# Editing a minibinder against the UPF0179 protein DRN78_05980

The starting design was a helical minibinder of 93 residues, set against the UPF0179 protein DRN78_05980 from a Thermoproteota archaeon. All structures and binding effects described here were inferred by computation, not observed.

Target sequence: MPYEERRSLIPAELAFEGFRFIFEGITDTCKSCRLKSACVEGLEEGRVYEAIEIFSKKRFECPLHGKLVLATLRRANILVALPSGVIEGATIHYRPIECELVTCKNFQYCRPDGLKPGDKIKLVREVGPFKPLCGKTSGFKIYEVEVKY

Starting binder: DFEAELRRVAFAHGLSERLFREVLEAFRELAPRYPGFAREQFRRLLRVAFGYVSRLRAFLRQFRRAFRRDPEEGVDLLVEFVEALEEIRAEAQ

Predicted starting complex, target first:
């Protein structure tokens, strides 16, 4: 099934179509919040969401983020470096590259936000070459993937 | 207070409360030793780190480990990380 759209509340200052963020779960402040259900219900911790429609007419108050607006969110596909040779449309289990070099410009492709070890991911399309100097990713390419349920 | 400023900046850029607490813990380890440097580096960090949750979290773990082992090692890693992210942001334009 395609990613399900849902209505949520996002910070007004960051609210535009195409805005992407990682949902990291809730905190104690959110646990007692009257807006909790409308704001965060149905979001999965560690996934990237994209705002595809903004409803800015009404504003809501959040002690953490200030003003919130209503938005339609959809889970985002992820760009990730994977070994080449896997056919587009295939589903595999994600195994992250074991790299801790946080200063590397390619870190977001090797250890992207939105994927967890063991995830079932569908290879939606090949995006481009991946040729970092480190040598850990010989034969890799950048793919767009969809996290499966 | 500077920590309140950090909080406002972090949440304006969409950092979670949980991630902000990790940032604050790292700042609090550095600031007693190098207060002016800590304030400057963490302002710069927050301007460029949004949207890189996994990377920031990995950096914070490495920074705290390195700093506890040898403060100079931690300082070097922080400088390198902030500069790397500023470069990545500049190249994205």

On binder helix 4, V53 lay against the target's I22 and E24, S54 hydrogen-bonded to target D113, and R55 reached the target stretch from V102 to Q108. Helix 5 ran alongside target V102, T103 and K105. Nearby, the binder's S16, E17 and R18 made polar contacts with the target's E24, T27 and E45.

Every edit was made in the binder, and each variant was compared with the template, the best design up to that point.

## R18Q, S54P and F81L

Take R18Q, S54P and F81L first. Together they were predicted to hurt binding badly. No reliable pose emerged, so only the old contacts offered clues. R18 had paired with target E45, F81 had touched target V102, and S54 had bonded to target D113 through both backbone and side chain. Proline has neither an amide hydrogen nor a hydroxyl, making it a plausible culprit, though not a proven one.

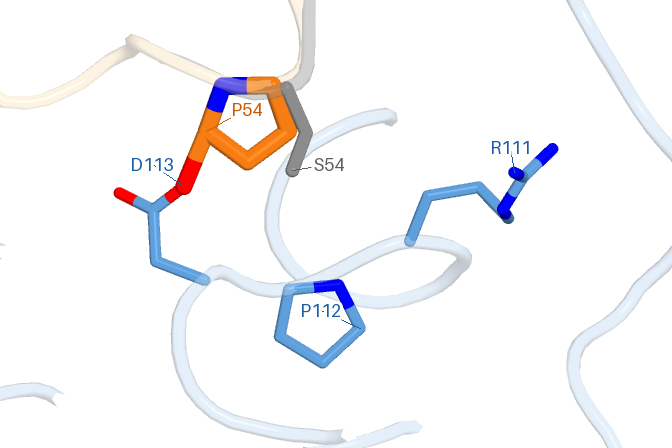
S54P beside target R111, P112 and D113, with the old side chain gray, the new one orange and target residues blue. These views use one predicted model apiece and draw its polar contacts as dashes; the text counts only contacts that most of the models share.

## V53P and F81Y

With V53P and F81Y, the binder was predicted to hold the target less firmly. Y81 touched target V102 as phenylalanine had. P53 still rested on target I22 but lost the contact with target E24 and the backbone hydrogen bond to target D113. That missing bond seemed the likeliest cost.

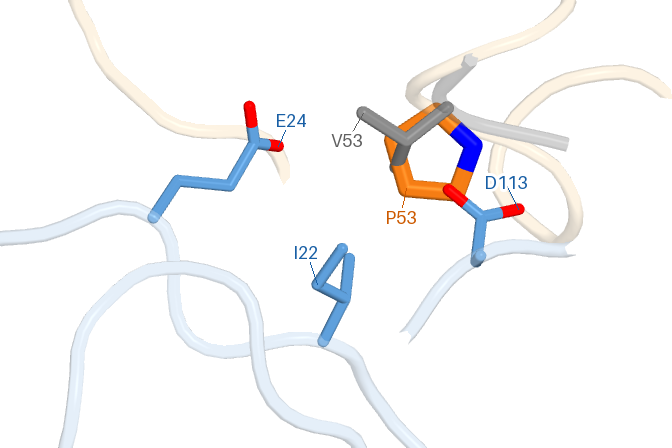
V53P with target I22, E24 and D113.

## R55W and I88V

R55W and I88V rendered the binder more potent in the model. Arginine had hydrogen-bonded to the target's Q108 and to the backbone of its V102 and C104. Tryptophan kept only the V102 bond, but lay across target V102, K105, F107 and Q108. V88 stayed on target K105 and also reached Q108. The broad indole probably suited this partly hydrophobic patch, although the edits were not separated. This variant became the template.

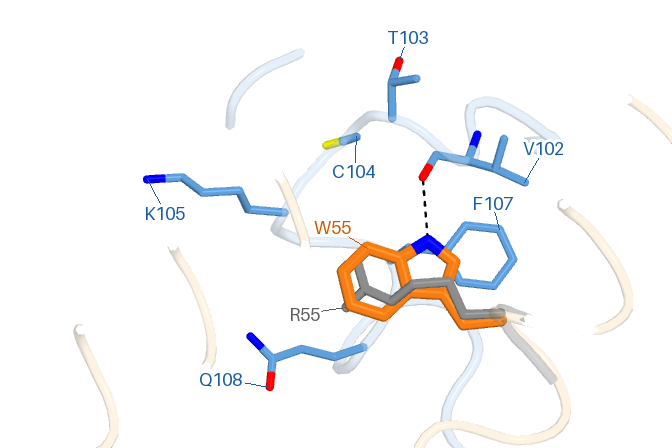
R55W against target V102, T103, C104, K105, F107 and Q108.

## R57K, F81H and E91H

When R57K, F81H and E91H were made, the expected binding was far poorer. The model could not place the binder with confidence. R57 and E91 had formed salt bridges with target E24 and K105, and F81 had covered target V102. Lysine keeps the charge with less reach, while histidine is usually neutral and more polar than phenylalanine, so any of these edits could have contributed.

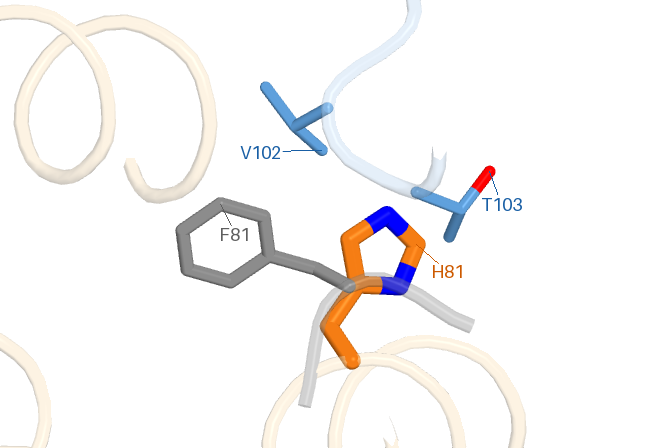
F81H near target V102 and T103.

## F2V, S54T and A84T

Next came F2V, S54T and A84T, which were predicted to help binding. Position 2 had no persistent target contact either way. T54 preserved serine's bonds to target D113 while losing one to the target's R111 backbone. Where A84 had only grazed the target, T84 hydrogen-bonded to its T103 backbone and leaned on its K105, the most visible candidate for the gain. The binder's A58 also settled on target F107. All three edits passed into the template.

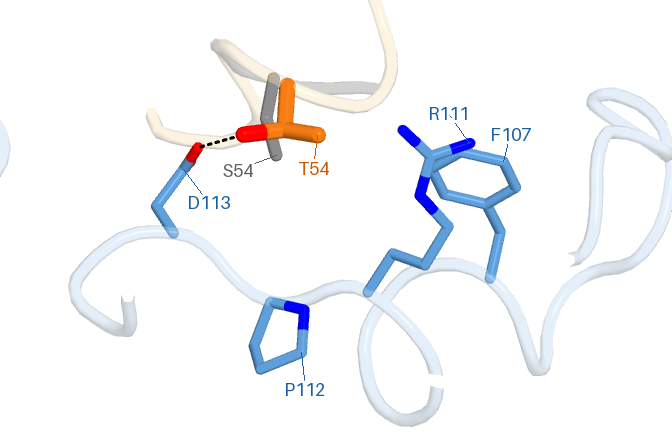
S54T with target F107, R111, P112 and D113.

## E17I and F59M

With E17I and F59M, the modelled grip was about as firm as before. Isoleucine gave up glutamate's hydrogen bond to target T27 and touched target L64 instead, while methionine replaced phenylalanine on target V102. Neither original side chain looked indispensable, but the template stayed.

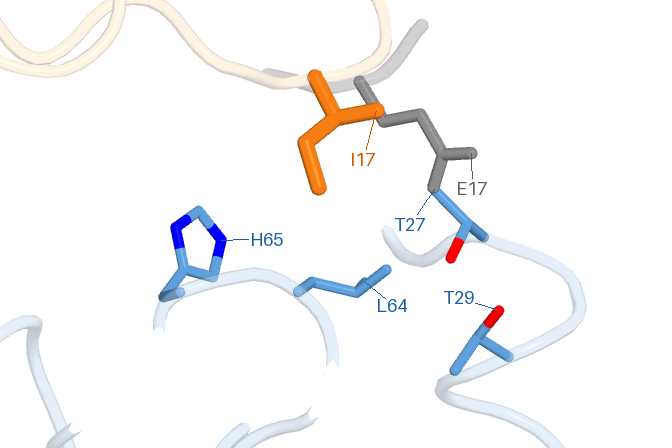
E17I among target T27, T29, L64 and H65.

## A12Y, T54S and W55R

A12Y, T54S and W55R left the binder less potent by prediction. Position 12 remained marginal, and S54 kept the bonds to target D113. R55 recovered its old hydrogen bonds but no longer lay on target K105 and Q108, and the binder's A58 left target F107. Extra polar bonds apparently did not repay the lost packing.

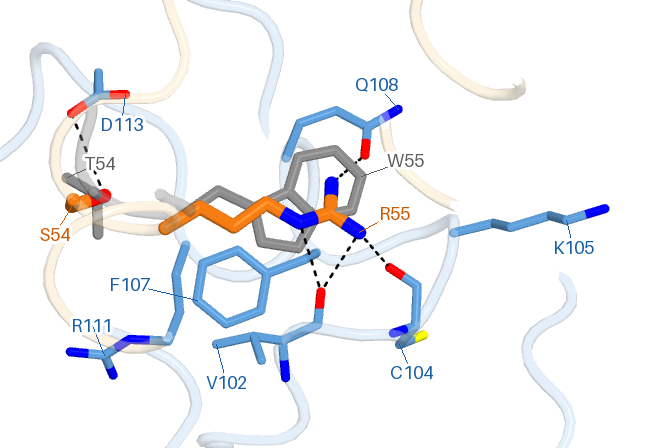
W55R and T54S with target V102, C104, K105, F107, Q108, R111 and D113.

## L19I and Q62E

Once L19I and Q62E were made, predicted binding was comparable to the template's. I19 sat more closely on target E24 than leucine had. E62 stayed on target V102 but traded a hydrogen bond to the target's E100 backbone for an acid near that same acidic residue. Either the repulsion was mild or other contacts offset it.

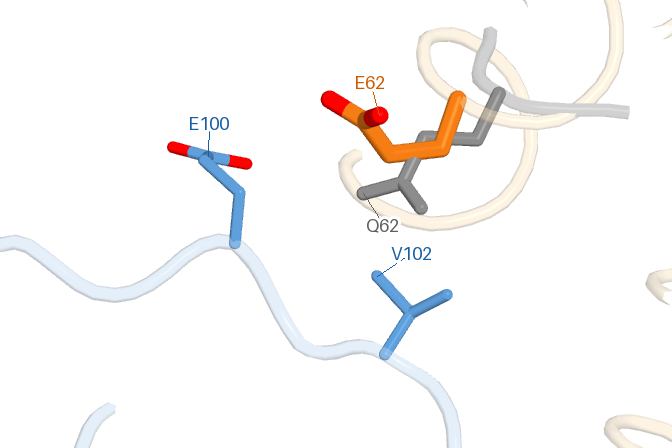
Q62E beside target E100 and V102.

## A12E and L15P

Consider A12E and L15P, which were predicted to damage binding severely. No trustworthy pose was found. A12 and L15 had only brushed target L14 and H65, so lost contacts hardly explained this. Proline may have distorted the binder's loop after helix 1, or the new charge may have been poorly accommodated.

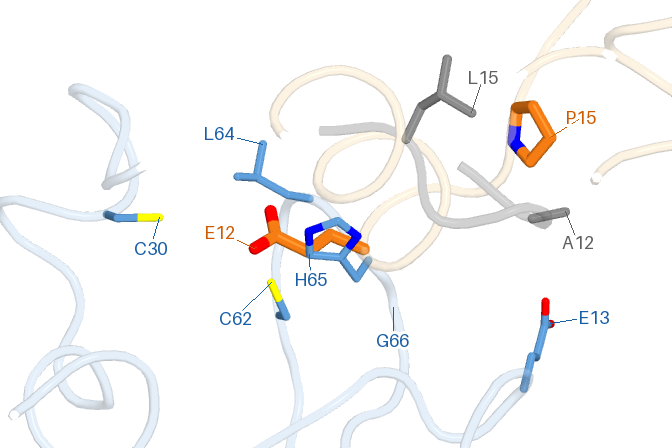
A12E and L15P, laid onto the earlier design's pose, with target E13, C30, C62, L64, H65 and G66.

## T54S, W55R and T84A

With T54S, W55R and T84A, the computed hold was much weaker. S54 still bonded to target D113, and R55 again covered less surface than tryptophan. A84 could not hydrogen-bond to the target's T103 backbone and lost target K105, as did the binder's E91. The drop exceeded that of the earlier variant carrying T54S and W55R, pointing to a role for T84, though that variant also carried A12Y.

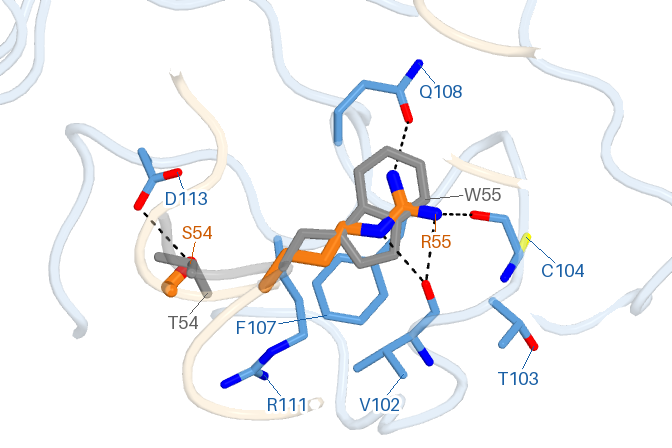
W55R and T54S amid target V102, T103, C104, F107, Q108, R111 and D113.

## F11P, A12T and F59W

F11P, A12T and F59W lowered the binder's predicted potency. Two marginal positions gained contacts: P11 met target L14, and T12 hydrogen-bonded to target H65. W59 stayed on target V102, but the binder's F81 lost it. Tryptophan may have crowded its neighbor, or proline may have strained helix 1.

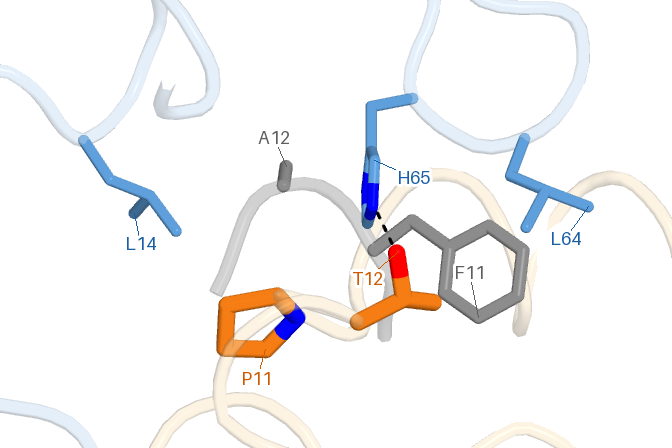
A12T and F11P with target L14, L64 and H65, the old binder laid onto the new pose.

## S16P, E17Q and E80Q

When S16P, E17Q and E80Q were introduced, the expected binding was similar. P16 rested on target E24 in place of serine's hydrogen bond. Q17 likewise lost the bond to target T27, while touching it and target L64, and Q80 drew back from target T103. These peripheral contacts seemed negotiable, and this loop position accepted proline.

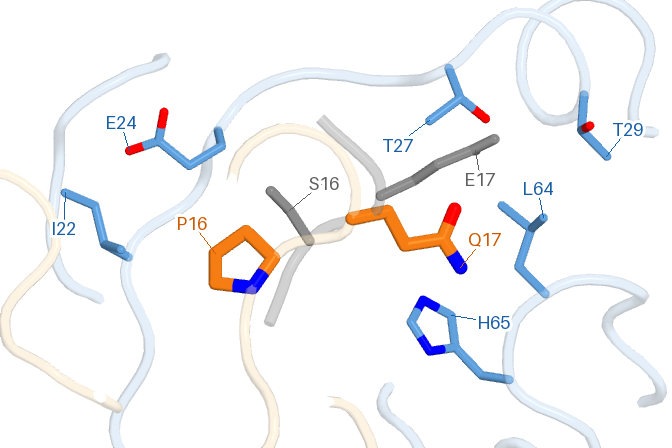
E17Q and S16P near target I22, E24, T27, T29, L64 and H65.

## W55Q and A58L

Now take W55Q and A58L, which left predicted binding essentially unchanged. Glutamine kept the hydrogen bond to the target's V102 backbone and contact with its V102 and F107, but let go of its K105 and Q108. L58 extended alanine's contact with target F107 to target E100 and V102. Leucine may have made up for the missing indole, suggesting that coverage of this patch could be shared between positions.

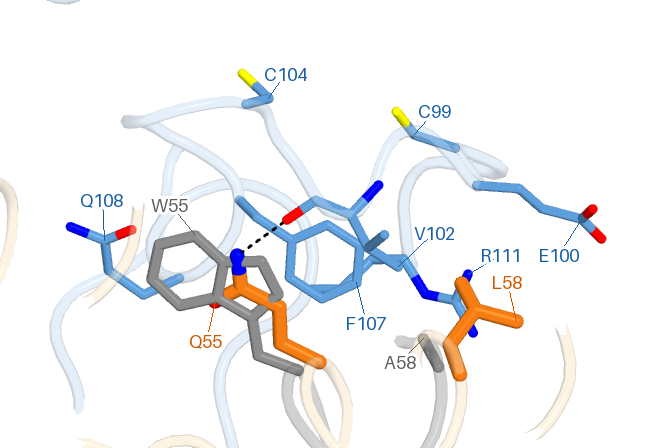
W55Q and A58L with target C99, E100, V102, C104, F107, Q108 and R111.

## F11M, W55Y and V88I

With F11M, W55Y and V88I, the binder was predicted to hold the target far less firmly. M11 remained marginal, and I88 added target Q108 to its K105 contact. Y55 bonded to the target's V102 and C104 backbone but, like arginine, missed the packing on its K105 and Q108. Q55 had missed it too, though with L58 alongside. The contacts did not fully account for so large a drop.

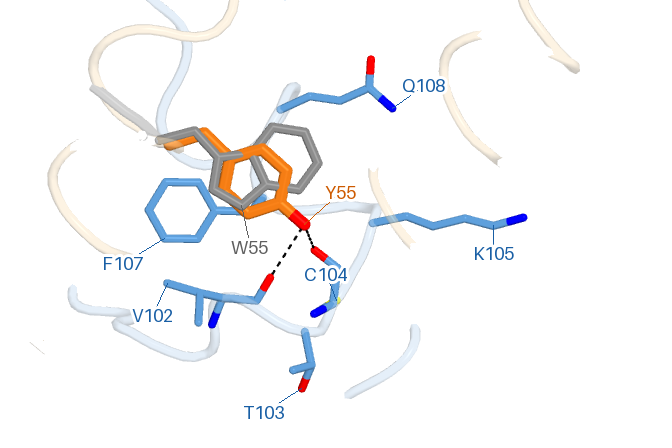
W55Y against target V102, T103, C104, K105, F107 and Q108.

## T54K and Q62E

T54K and Q62E made the binder neither more nor less potent in the model. Lysine lost threonine's side-chain bond to target D113, kept the backbone one, and reached the backbone of target P112 and L115. E62 again sat near the like charge of target E100. A hydroxyl at binder position 54 thus seemed replaceable.

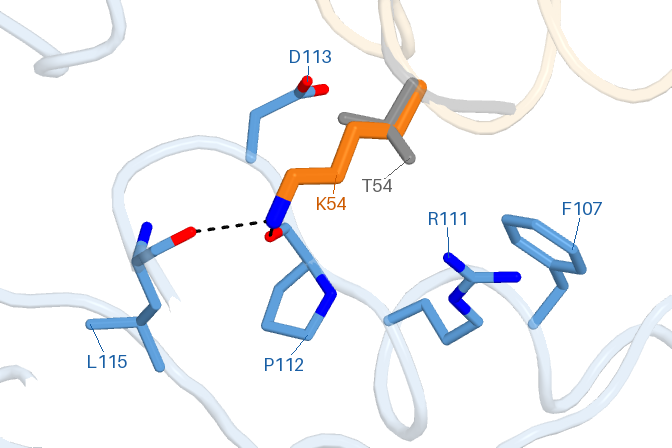
T54K with target F107, R111, P112, D113 and L115.

## R18G, L19R and Q62N

After R18G, L19R and Q62N, the expected binding was comparable. Glycine gave up arginine's salt bridge to target E45 and its bonds to the target backbone. R19, where leucine had made little contact, paired with target E24 as the binder's R57 let go. N62 hydrogen-bonded to target E100 but left target V102. The new arginine may have offset these losses.

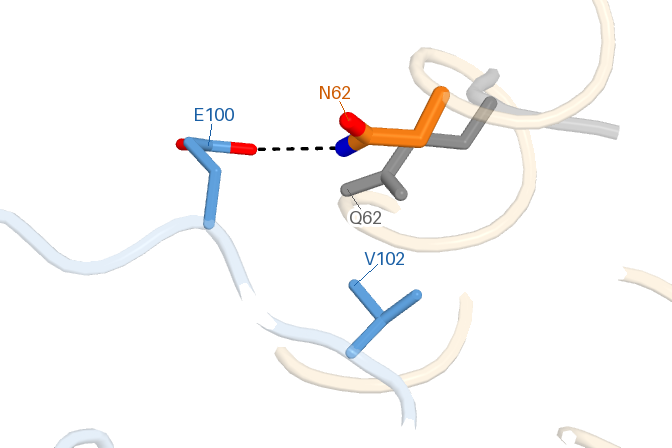
Q62N beside target E100 and V102.

## F59M and E80D

As for F59M and E80D, they made no real difference to predicted binding. Methionine again stood in for phenylalanine on target V102, and the shorter D80 scarcely reached target T103, suggesting that glutamate's contact there had contributed little.

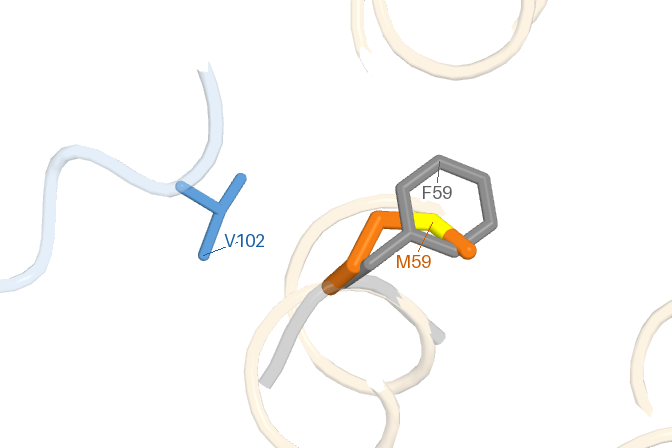
F59M against target V102.

## L15F and F59L

With L15F and F59L, the modelled hold was about as firm. F15 only skimmed target H65, as leucine had. L59 nearly lost target V102, and the binder's E87 lost its salt bridge to target K105. Other binder residues around V102 probably sufficed.

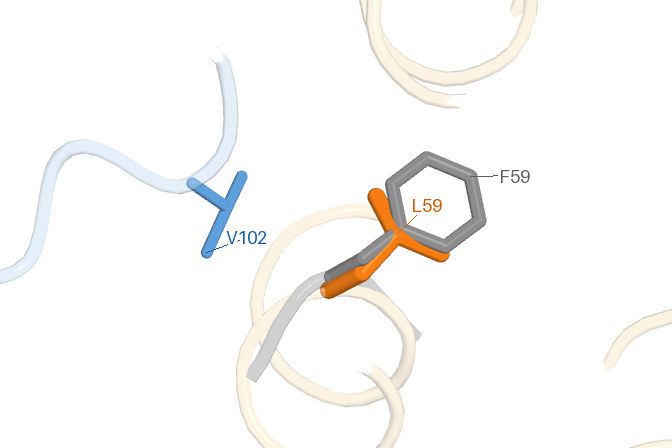
F59L near target V102.

## The final design and what the target wants

The best design was the template established by the fifth variant, carrying F2V, S54T, R55W, A84T and I88V. It had a confidently modelled interface and was predicted to bind far better than the start.

Final binder: DVEAELRRVAFAHGLSERLFREVLEAFRELAPRYPGFAREQFRRLLRVAFGYVTWLRAFLRQFRRAFRRDPEEGVDLLVEFVETLEEVRAEAQ

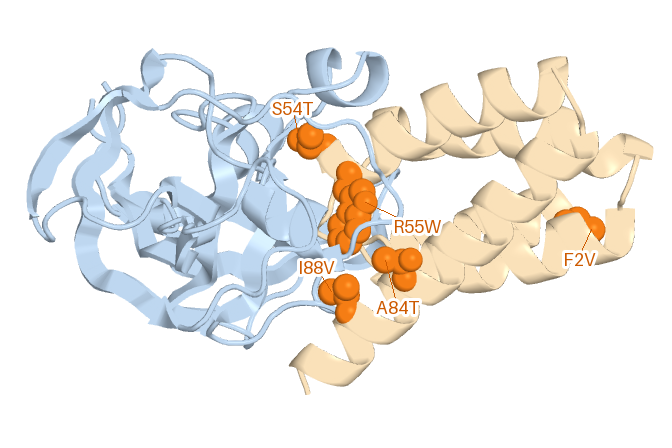
The final complex, with the target pale blue, the binder pale orange and side chains that differ from the start as orange spheres.

The predictions favored broad coverage of the target's V102 to Q108 patch, by tryptophan at binder position 55 or by glutamine there paired with L58. They favored threonine at 84, bonding to the target's T103 backbone, and non-proline residues at 53 and 54, whose backbones could bond to target D113. The best design also kept F81 on target V102, V88 and acidic neighbors on target K105, and arginine facing target E24, though none was tested alone.

Binder positions 16, 17, 62 and 80 appeared permissive, and 59 accepted methionine or leucine. The predictions argued against arginine or tyrosine at 55, and against proline at 11, 15, 53 or 54. They also cautioned against tryptophan at 59 and against replacing F81. Because edits always came in groups, each warning remains an inference.